# Side-chain substitutions in a minibinder against a fungal cupin protein

The target is the (S)-ureidoglycine aminohydrolase cupin domain-containing protein from Strophariaceae.

Target sequence: MPKHIPSEQYLGTPYELHPKATIHPEIEHRPTDTEHYLLPAVFTVEKGFVVTAKYPGPGVFHIIEGEIQYEDTAKPGKPTVLNAGAVLHVEEGSVLRWSSPSMAKGFAVFHVPASIKSFDAFVVSE

Starting minibinder: QSPLERLIAEQLKKNKKLVRENLYAEDEDEFARFLLKRFGRQNEEFARLSAENPDAVEKLKAALRALKQ

This is the structural model for those sequences.
Amino acid sequence: MPKHIPSEQYLGTPYELHPKATIHPEIEHRPTDTEHYLLPAVFTVEKGFVVTAKYPGPGVFHIIEGEIQYEDTAKPGKPTVLNAGAVLHVEEGSVLRWSSPSMAKGFAVFHVPASIKSFDAFVVSE
Amino acid sequence: QSPLERLIAEQLKKNKKLVRENLYAEDEDEFARFLLKRFGRQNEEFARLSAENPDAVEKLKAALRALKQ
Repeated sequence: MPKHIPSEQYLGTPYELHPKATIHPEIEHRPTDTEHYLLPAVFTVEKGFVVTAKYPGPGVFHIIEGEIQYEDTAKPGKPTVLNAGAVLHVEEGSVLRWSSPSMAKGFAVFHVPASIKSFDAFVVSE
Repeated sequence: QSPLERLIAEQLKKNKKLVRENLYAEDEDEFARFLLKRFGRQNEEFARLSAENPDAVEKLKAALRALKQ
């Protein structure tokens, strides 16, 4: 059964990755009777952040506005710039260092184990 | 060293990648306040001690400055 989550509802659940980077994961409606679930999230970022994320499941990003860039920490080098309209597939276990040269807004969905109950699991601390 | 100062040092170590990648943030106060919130989410004792200490932000900022050496 489809479930509509209005924008005012999901925008009310911010997760700050950095003062210049916020994501809005829809954790509240995660199912409790499956091994995995789809975790949709919208994000807004500005210039001046660096966040390294790890992915406990595969995901897809769509960049709606602006530009964001990543560096694959397994293959360090020049960051890859994603502009509005771009789609990125990330595999489980990927570790990507994110930043933006200006700003970006986008949407992502991740397929993660049911044990993932917080976006803390996506942020590399150490 | 106070209990809060000890926990600040522990949390900075546990979060060293995020901290080191943003150590030279333009707005030191903004980043420090963000870290207090993050550390409180990760550690209930930290949340309690930071709430009990009105100078928690300044203690964290001092610890961040010490890392810049």

All structures and outcomes here are computed rather than measured, with each substitution's effect inferred from a predicted complex.

## The first helix beside target T52 and R97

The opening round makes E21I in the binder's first helix, and predicted affinity falls sharply relative to the parent sequence. The glutamate lies against target V50, hydrogen-bonds to T52 and forms a salt bridge with R97. Isoleucine can supply neither polar interaction, which probably explains why the variant cannot be placed reliably on the target.

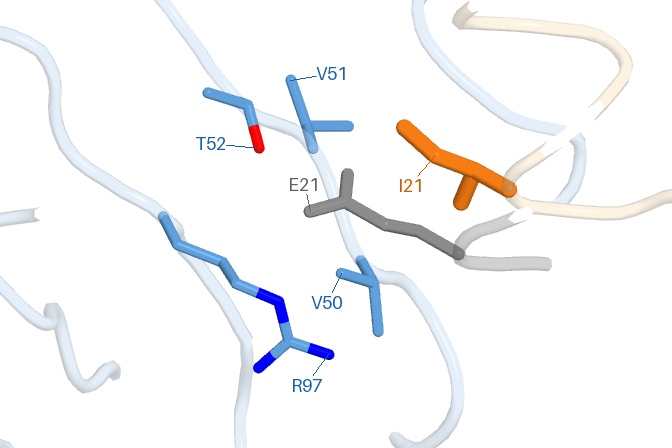
E21I beside target V50, V51, T52 and R97, with the old side chain in gray, the new one in orange and target residues in blue. These views use one predicted model apiece and draw its polar contacts as dashes; a bond that most other predictions lack is treated as absent in the text.

## The second helix over target P19

Put simply, E30K is expected to make the binder stick less tightly. Binder E30 rests on P19 in a target loop, whereas the lysine variant has no dependable pose. The next target residue is K20, so reversing the charge may bring two positive groups together.

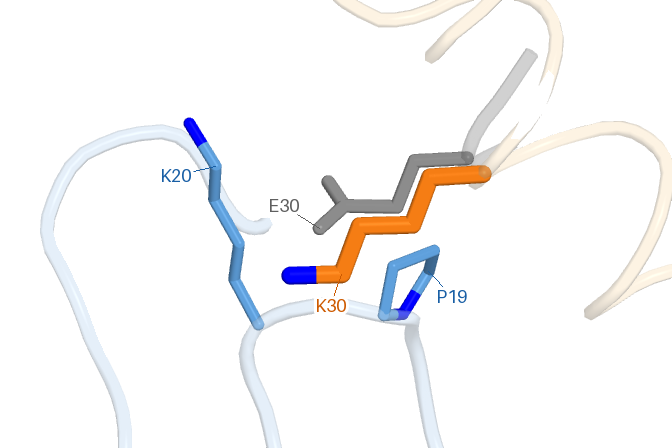
E30K near target P19 and K20.

At the same position, E30W lowers predicted binding by a wide margin. The contact with target P19 gives way to an uncertain placement. Aromatic rings often stack well on proline, but the indole may be too bulky here, and it also removes the negative charge.

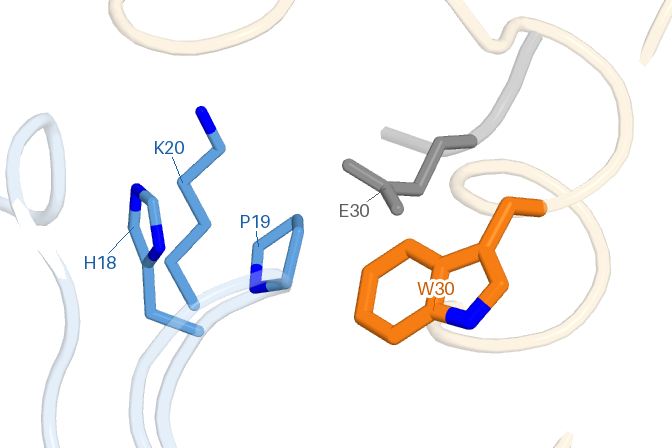
E30W with target H18, P19 and K20.

Incorporating E30Y is predicted to reduce affinity, though less severely than tryptophan. Again no convincing arrangement replaces the glutamate's packing on target P19. With a base and two aromatics all losing ground, I suspect this spot prefers an acid of modest size.

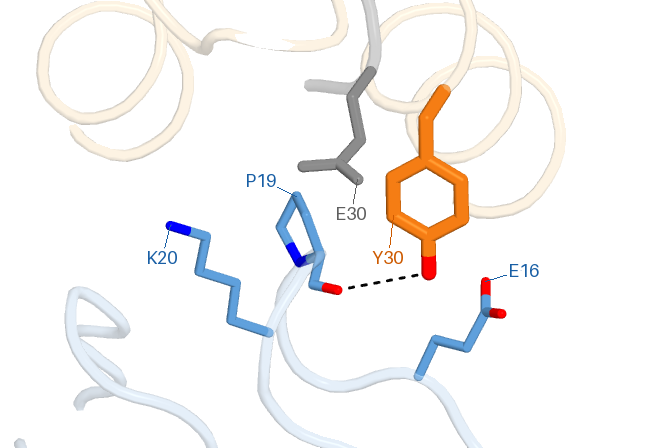
E30Y with target E16, P19 and K20.

For the neighboring F31N variant, computed affinity falls. Binder F31 only grazes target H18 and P19, so direct contacts hardly explain why the asparagine variant loses a well-defined pose. The ring may help support the binder's own helices.

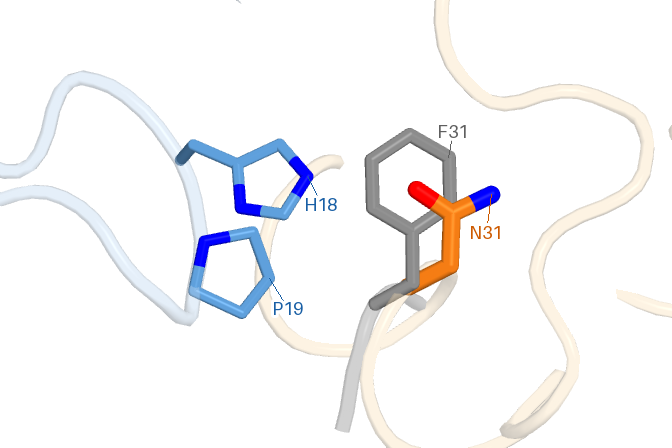
F31N opposite target H18 and P19.

## The first helix along the target's strands and tail

Still on the starting sequence, K17Y makes the modelled binder hold less tightly. Binder K17 lies against target T52, V124 and E126, close to the like charge of R97, and its backbone hydrogen-bonds to that of S125. Tyrosine removes the charge but leaves the binding mode unresolved, perhaps because its ring fits poorly.

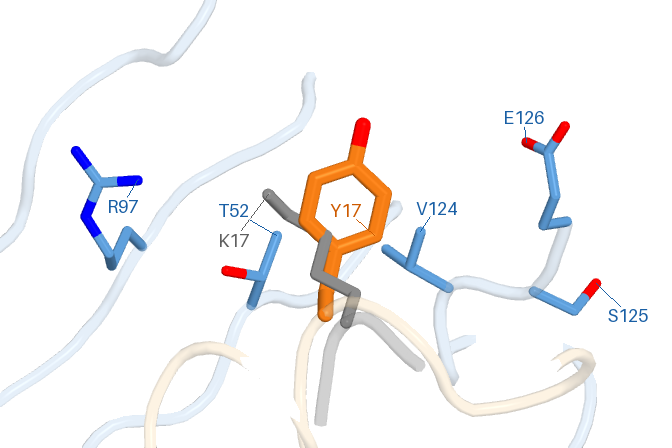
K17Y among target T52, R97, V124, S125 and E126.

In the next round, E21F greatly lowers predicted binding. A phenyl ring could in principle cover target V50, but it cannot reproduce the glutamate's bonds to T52 and R97, and no trustworthy complex emerges.

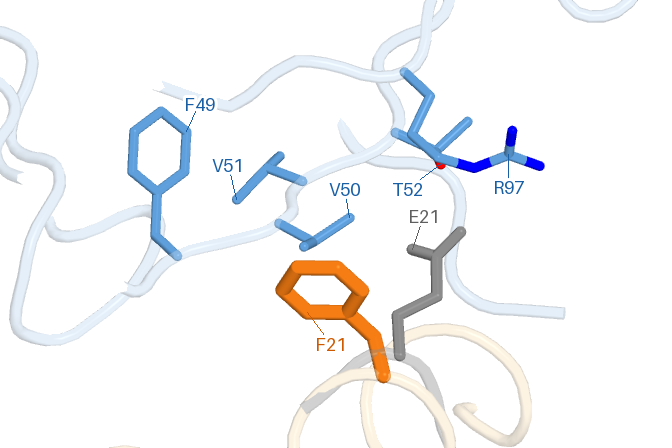
E21F, laid onto the parent's pose, with target F49, V50, V51, T52 and R97.

Introducing N22V is expected to reduce affinity. Binder N22 bridges two target segments, leaning on and hydrogen-bonding to H18 while also bonding to the backbone of V50. Valine's side chain can make neither bond, a likely reason its variant has no settled position.

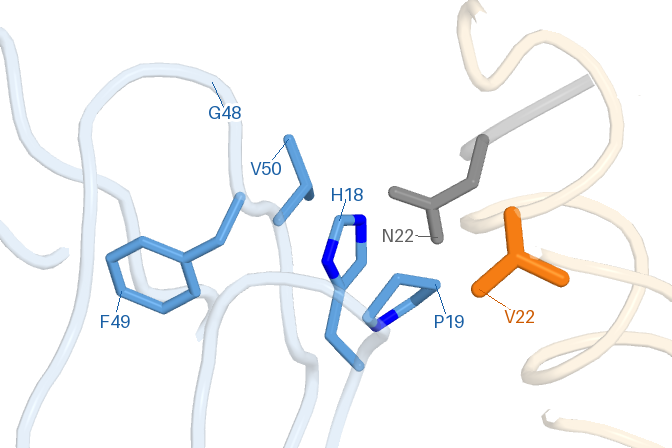
N22V with target H18, P19, G48, F49 and V50.

For the E21S variant, predicted affinity drops, though less than with isoleucine or phenylalanine. Its pose is also uncertain. Serine stays polar, which may soften the loss, but it is probably too short to reach target T52 and R97 as glutamate does.

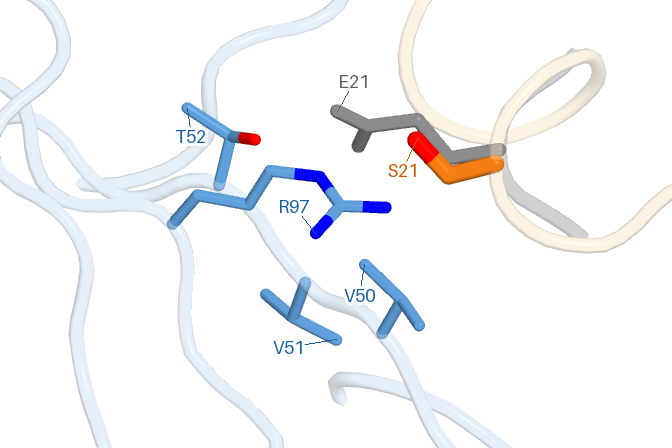
E21S facing target V50, V51, T52 and R97.

K17V, put simply, makes the binder stick more tightly in the prediction. Valine keeps the backbone bond to target S125, gives up T52, and nestles against V124, S125 and E126 in the target's C-terminal tail. Elsewhere, binder E21 now lies against target R97, while binder N15 loses its hydrogen bond to S125.

Relief of repulsion from R97 plausibly helps. Tyrosine removes the same charge without benefit, however, so valine's compact shape probably matters too. The K17V variant becomes the parent sequence.

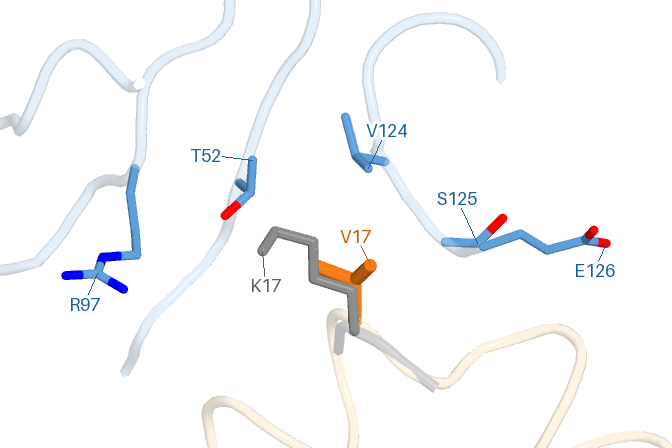
K17V among target T52, R97, V124, S125 and E126.

On this background, E21Y lowers computed binding steeply. The parent's glutamate touches target V50 and R97 and hydrogen-bonds to T52, while the tyrosine variant finds no reliable fit. A hydroxyl on a large ring appears to be a poor stand-in for the carboxylate.

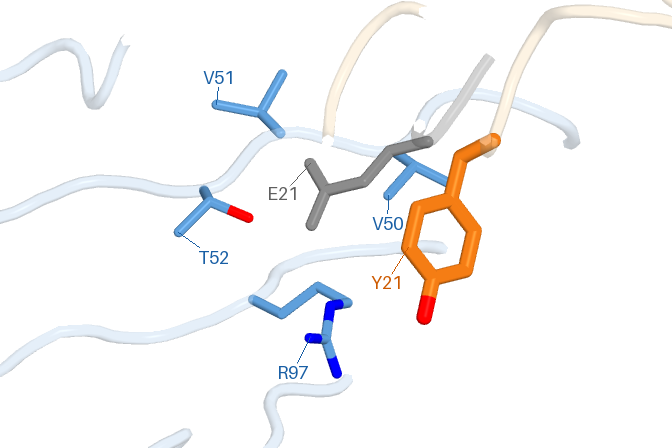
E21Y beside target V50, V51, T52 and R97.

Incorporating K16S is predicted to boost affinity. Both residues make a backbone hydrogen bond to target S125, and serine actually gives up the lysine's contact with E126, so the contacts do not account for the gain. A smaller side chain may let the tail settle more easily. K16S joins K17V in the parent sequence.

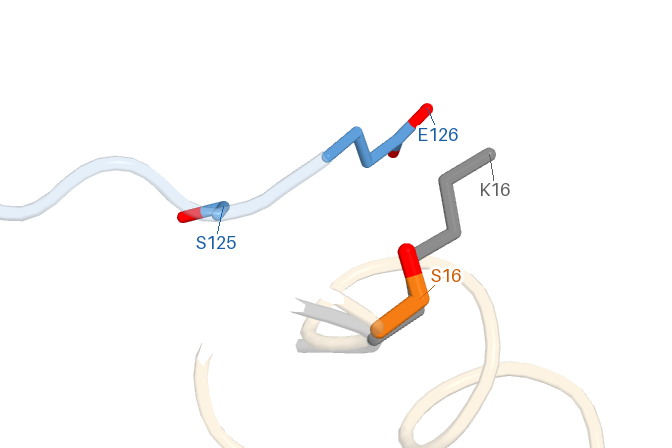
K16S next to target S125 and E126.

For the L18Y variant, predicted affinity stays about level. Binder L18 only brushes target L17, V50, V51, V124 and S125. Tyrosine hydrogen-bonds to the backbone of target L17 and makes a main-chain bond with S125, and binder R38 also gains a bond to S125. These additions may only repay the cost of taking polar groups out of water. The parent sequence keeps leucine.

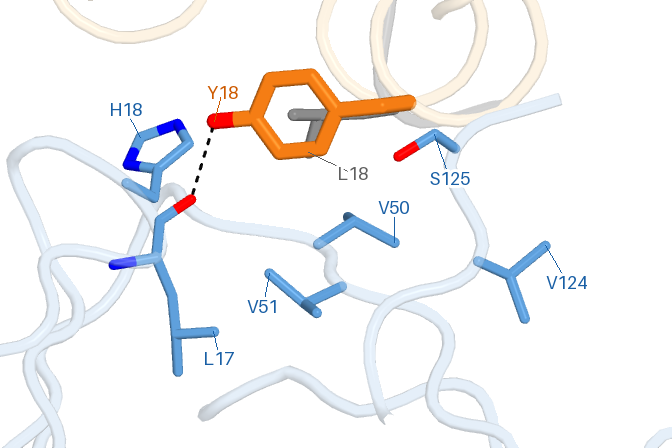
L18Y with target L17, H18, V50, V51, V124 and S125.

In plain terms, V17W is expected to loosen the binder's hold. Tryptophan keeps the backbone bond to target S125 and the contact with V124, and it reaches T52 to pack and hydrogen-bond there, but it loses valine's packing against S125 and E126. Farther off, binder N22 and F31 stop packing against target H18, with F31 moving onto P19. The large ring seems to disturb the wider interface, and valine stays.

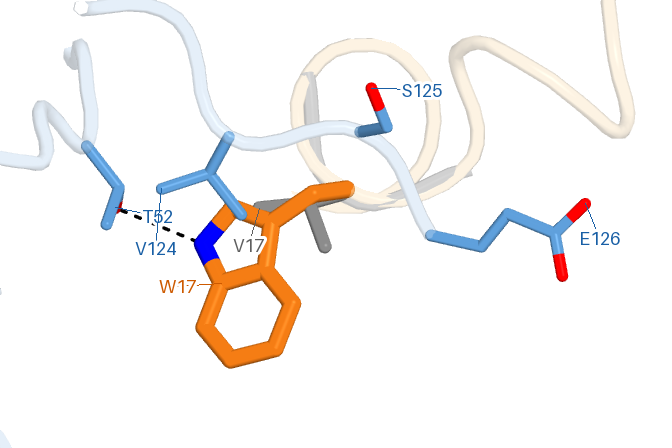
V17W with target T52, V124, S125 and E126.

## The second helix near target Y15, E16 and D120

Here K37R raises predicted binding. Lysine and arginine both form a salt bridge with E16 on a target strand, so no new partner explains the difference. Arginine's longer reach and flat guanidinium group may meet the carboxylate with better geometry. The substitution is carried into the parent sequence.

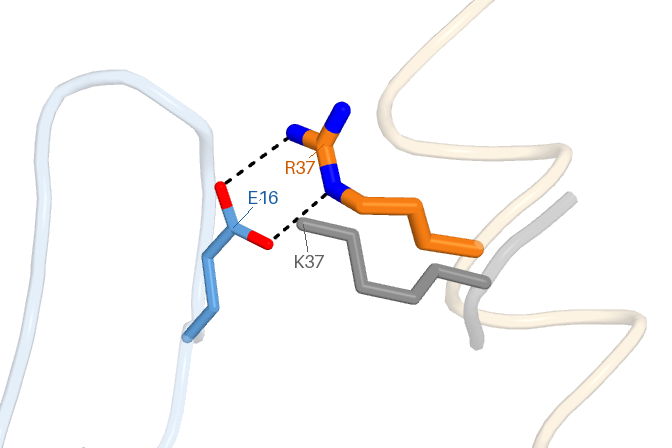
K37R opposite target E16.

Incorporating R41A leaves computed affinity essentially unaltered. Binder R41 lies against target Y15, hydrogen-bonds to it and pairs with D120, whereas alanine makes no lasting contact. Binder R38 picks up a hydrogen bond to the backbone of target E16, which may compensate, or the R41 contacts may simply be worth little. The parent sequence retains R41.

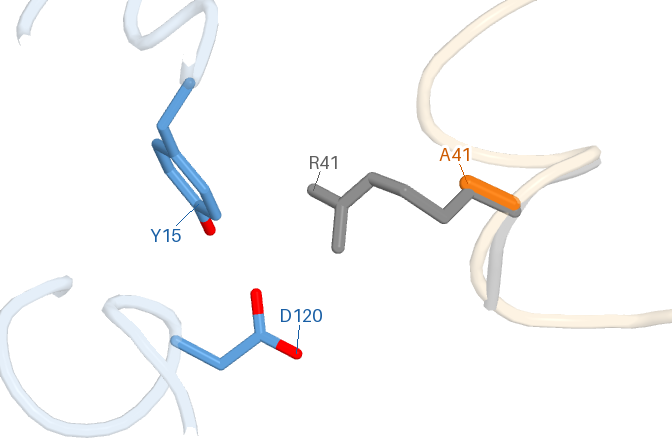
R41A near target Y15 and D120.

## The interface as a whole

The best design is K16S/K17V/K37R, which has a confidently modelled interface and is predicted to bind far better than the starting minibinder.

Final sequence: QSPLERLIAEQLKKNSVLVRENLYAEDEDEFARFLLRRFGRQNEEFARLSAENPDAVEKLKAALRALKQ

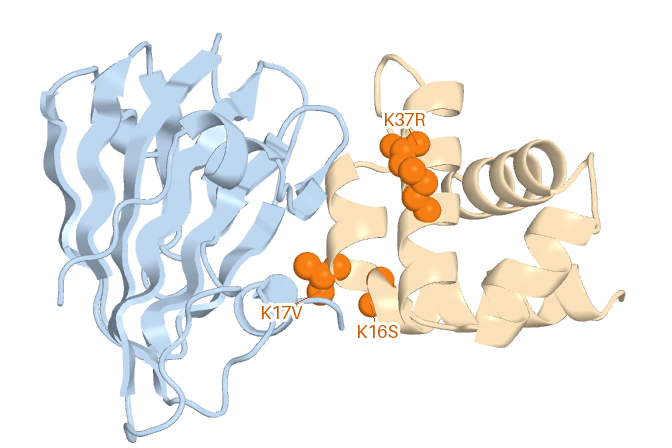
The final complex, with the target in pale blue, the binder in pale orange and the K16S/K17V/K37R side chains as orange spheres.

On the binder's first helix, the predictions favor compact side chains where the backbone pairs with target S125: serine at 16, and valine at 17 against target V124 to E126. They also favor two polar anchors, glutamate at 21 for target V50, T52 and R97, and asparagine at 22 to link target H18 with the V50 backbone. Every replacement tried at 21 fares worse, the hydrophobic and aromatic ones by a large margin.

On the second helix, they favor glutamate at 30, which in the final model rests on target P19 and forms a salt bridge with K20, along with phenylalanine at 31 against target H18 and arginine at 37 for target E16. Binder F34 spans target E16 to P19, though no round tests its contribution. Positions 18 and 41 each tolerate the one alternative tried, despite marked changes in contacts.

The predictions argue against aromatic rings or lysine at 17 and 30, and against trading away the acid at 21, the amide at 22 or the ring at 31. In these models, the target favors side chains matched in size and polarity to their site, and extra hydrogen bonds alone do not ensure a gain.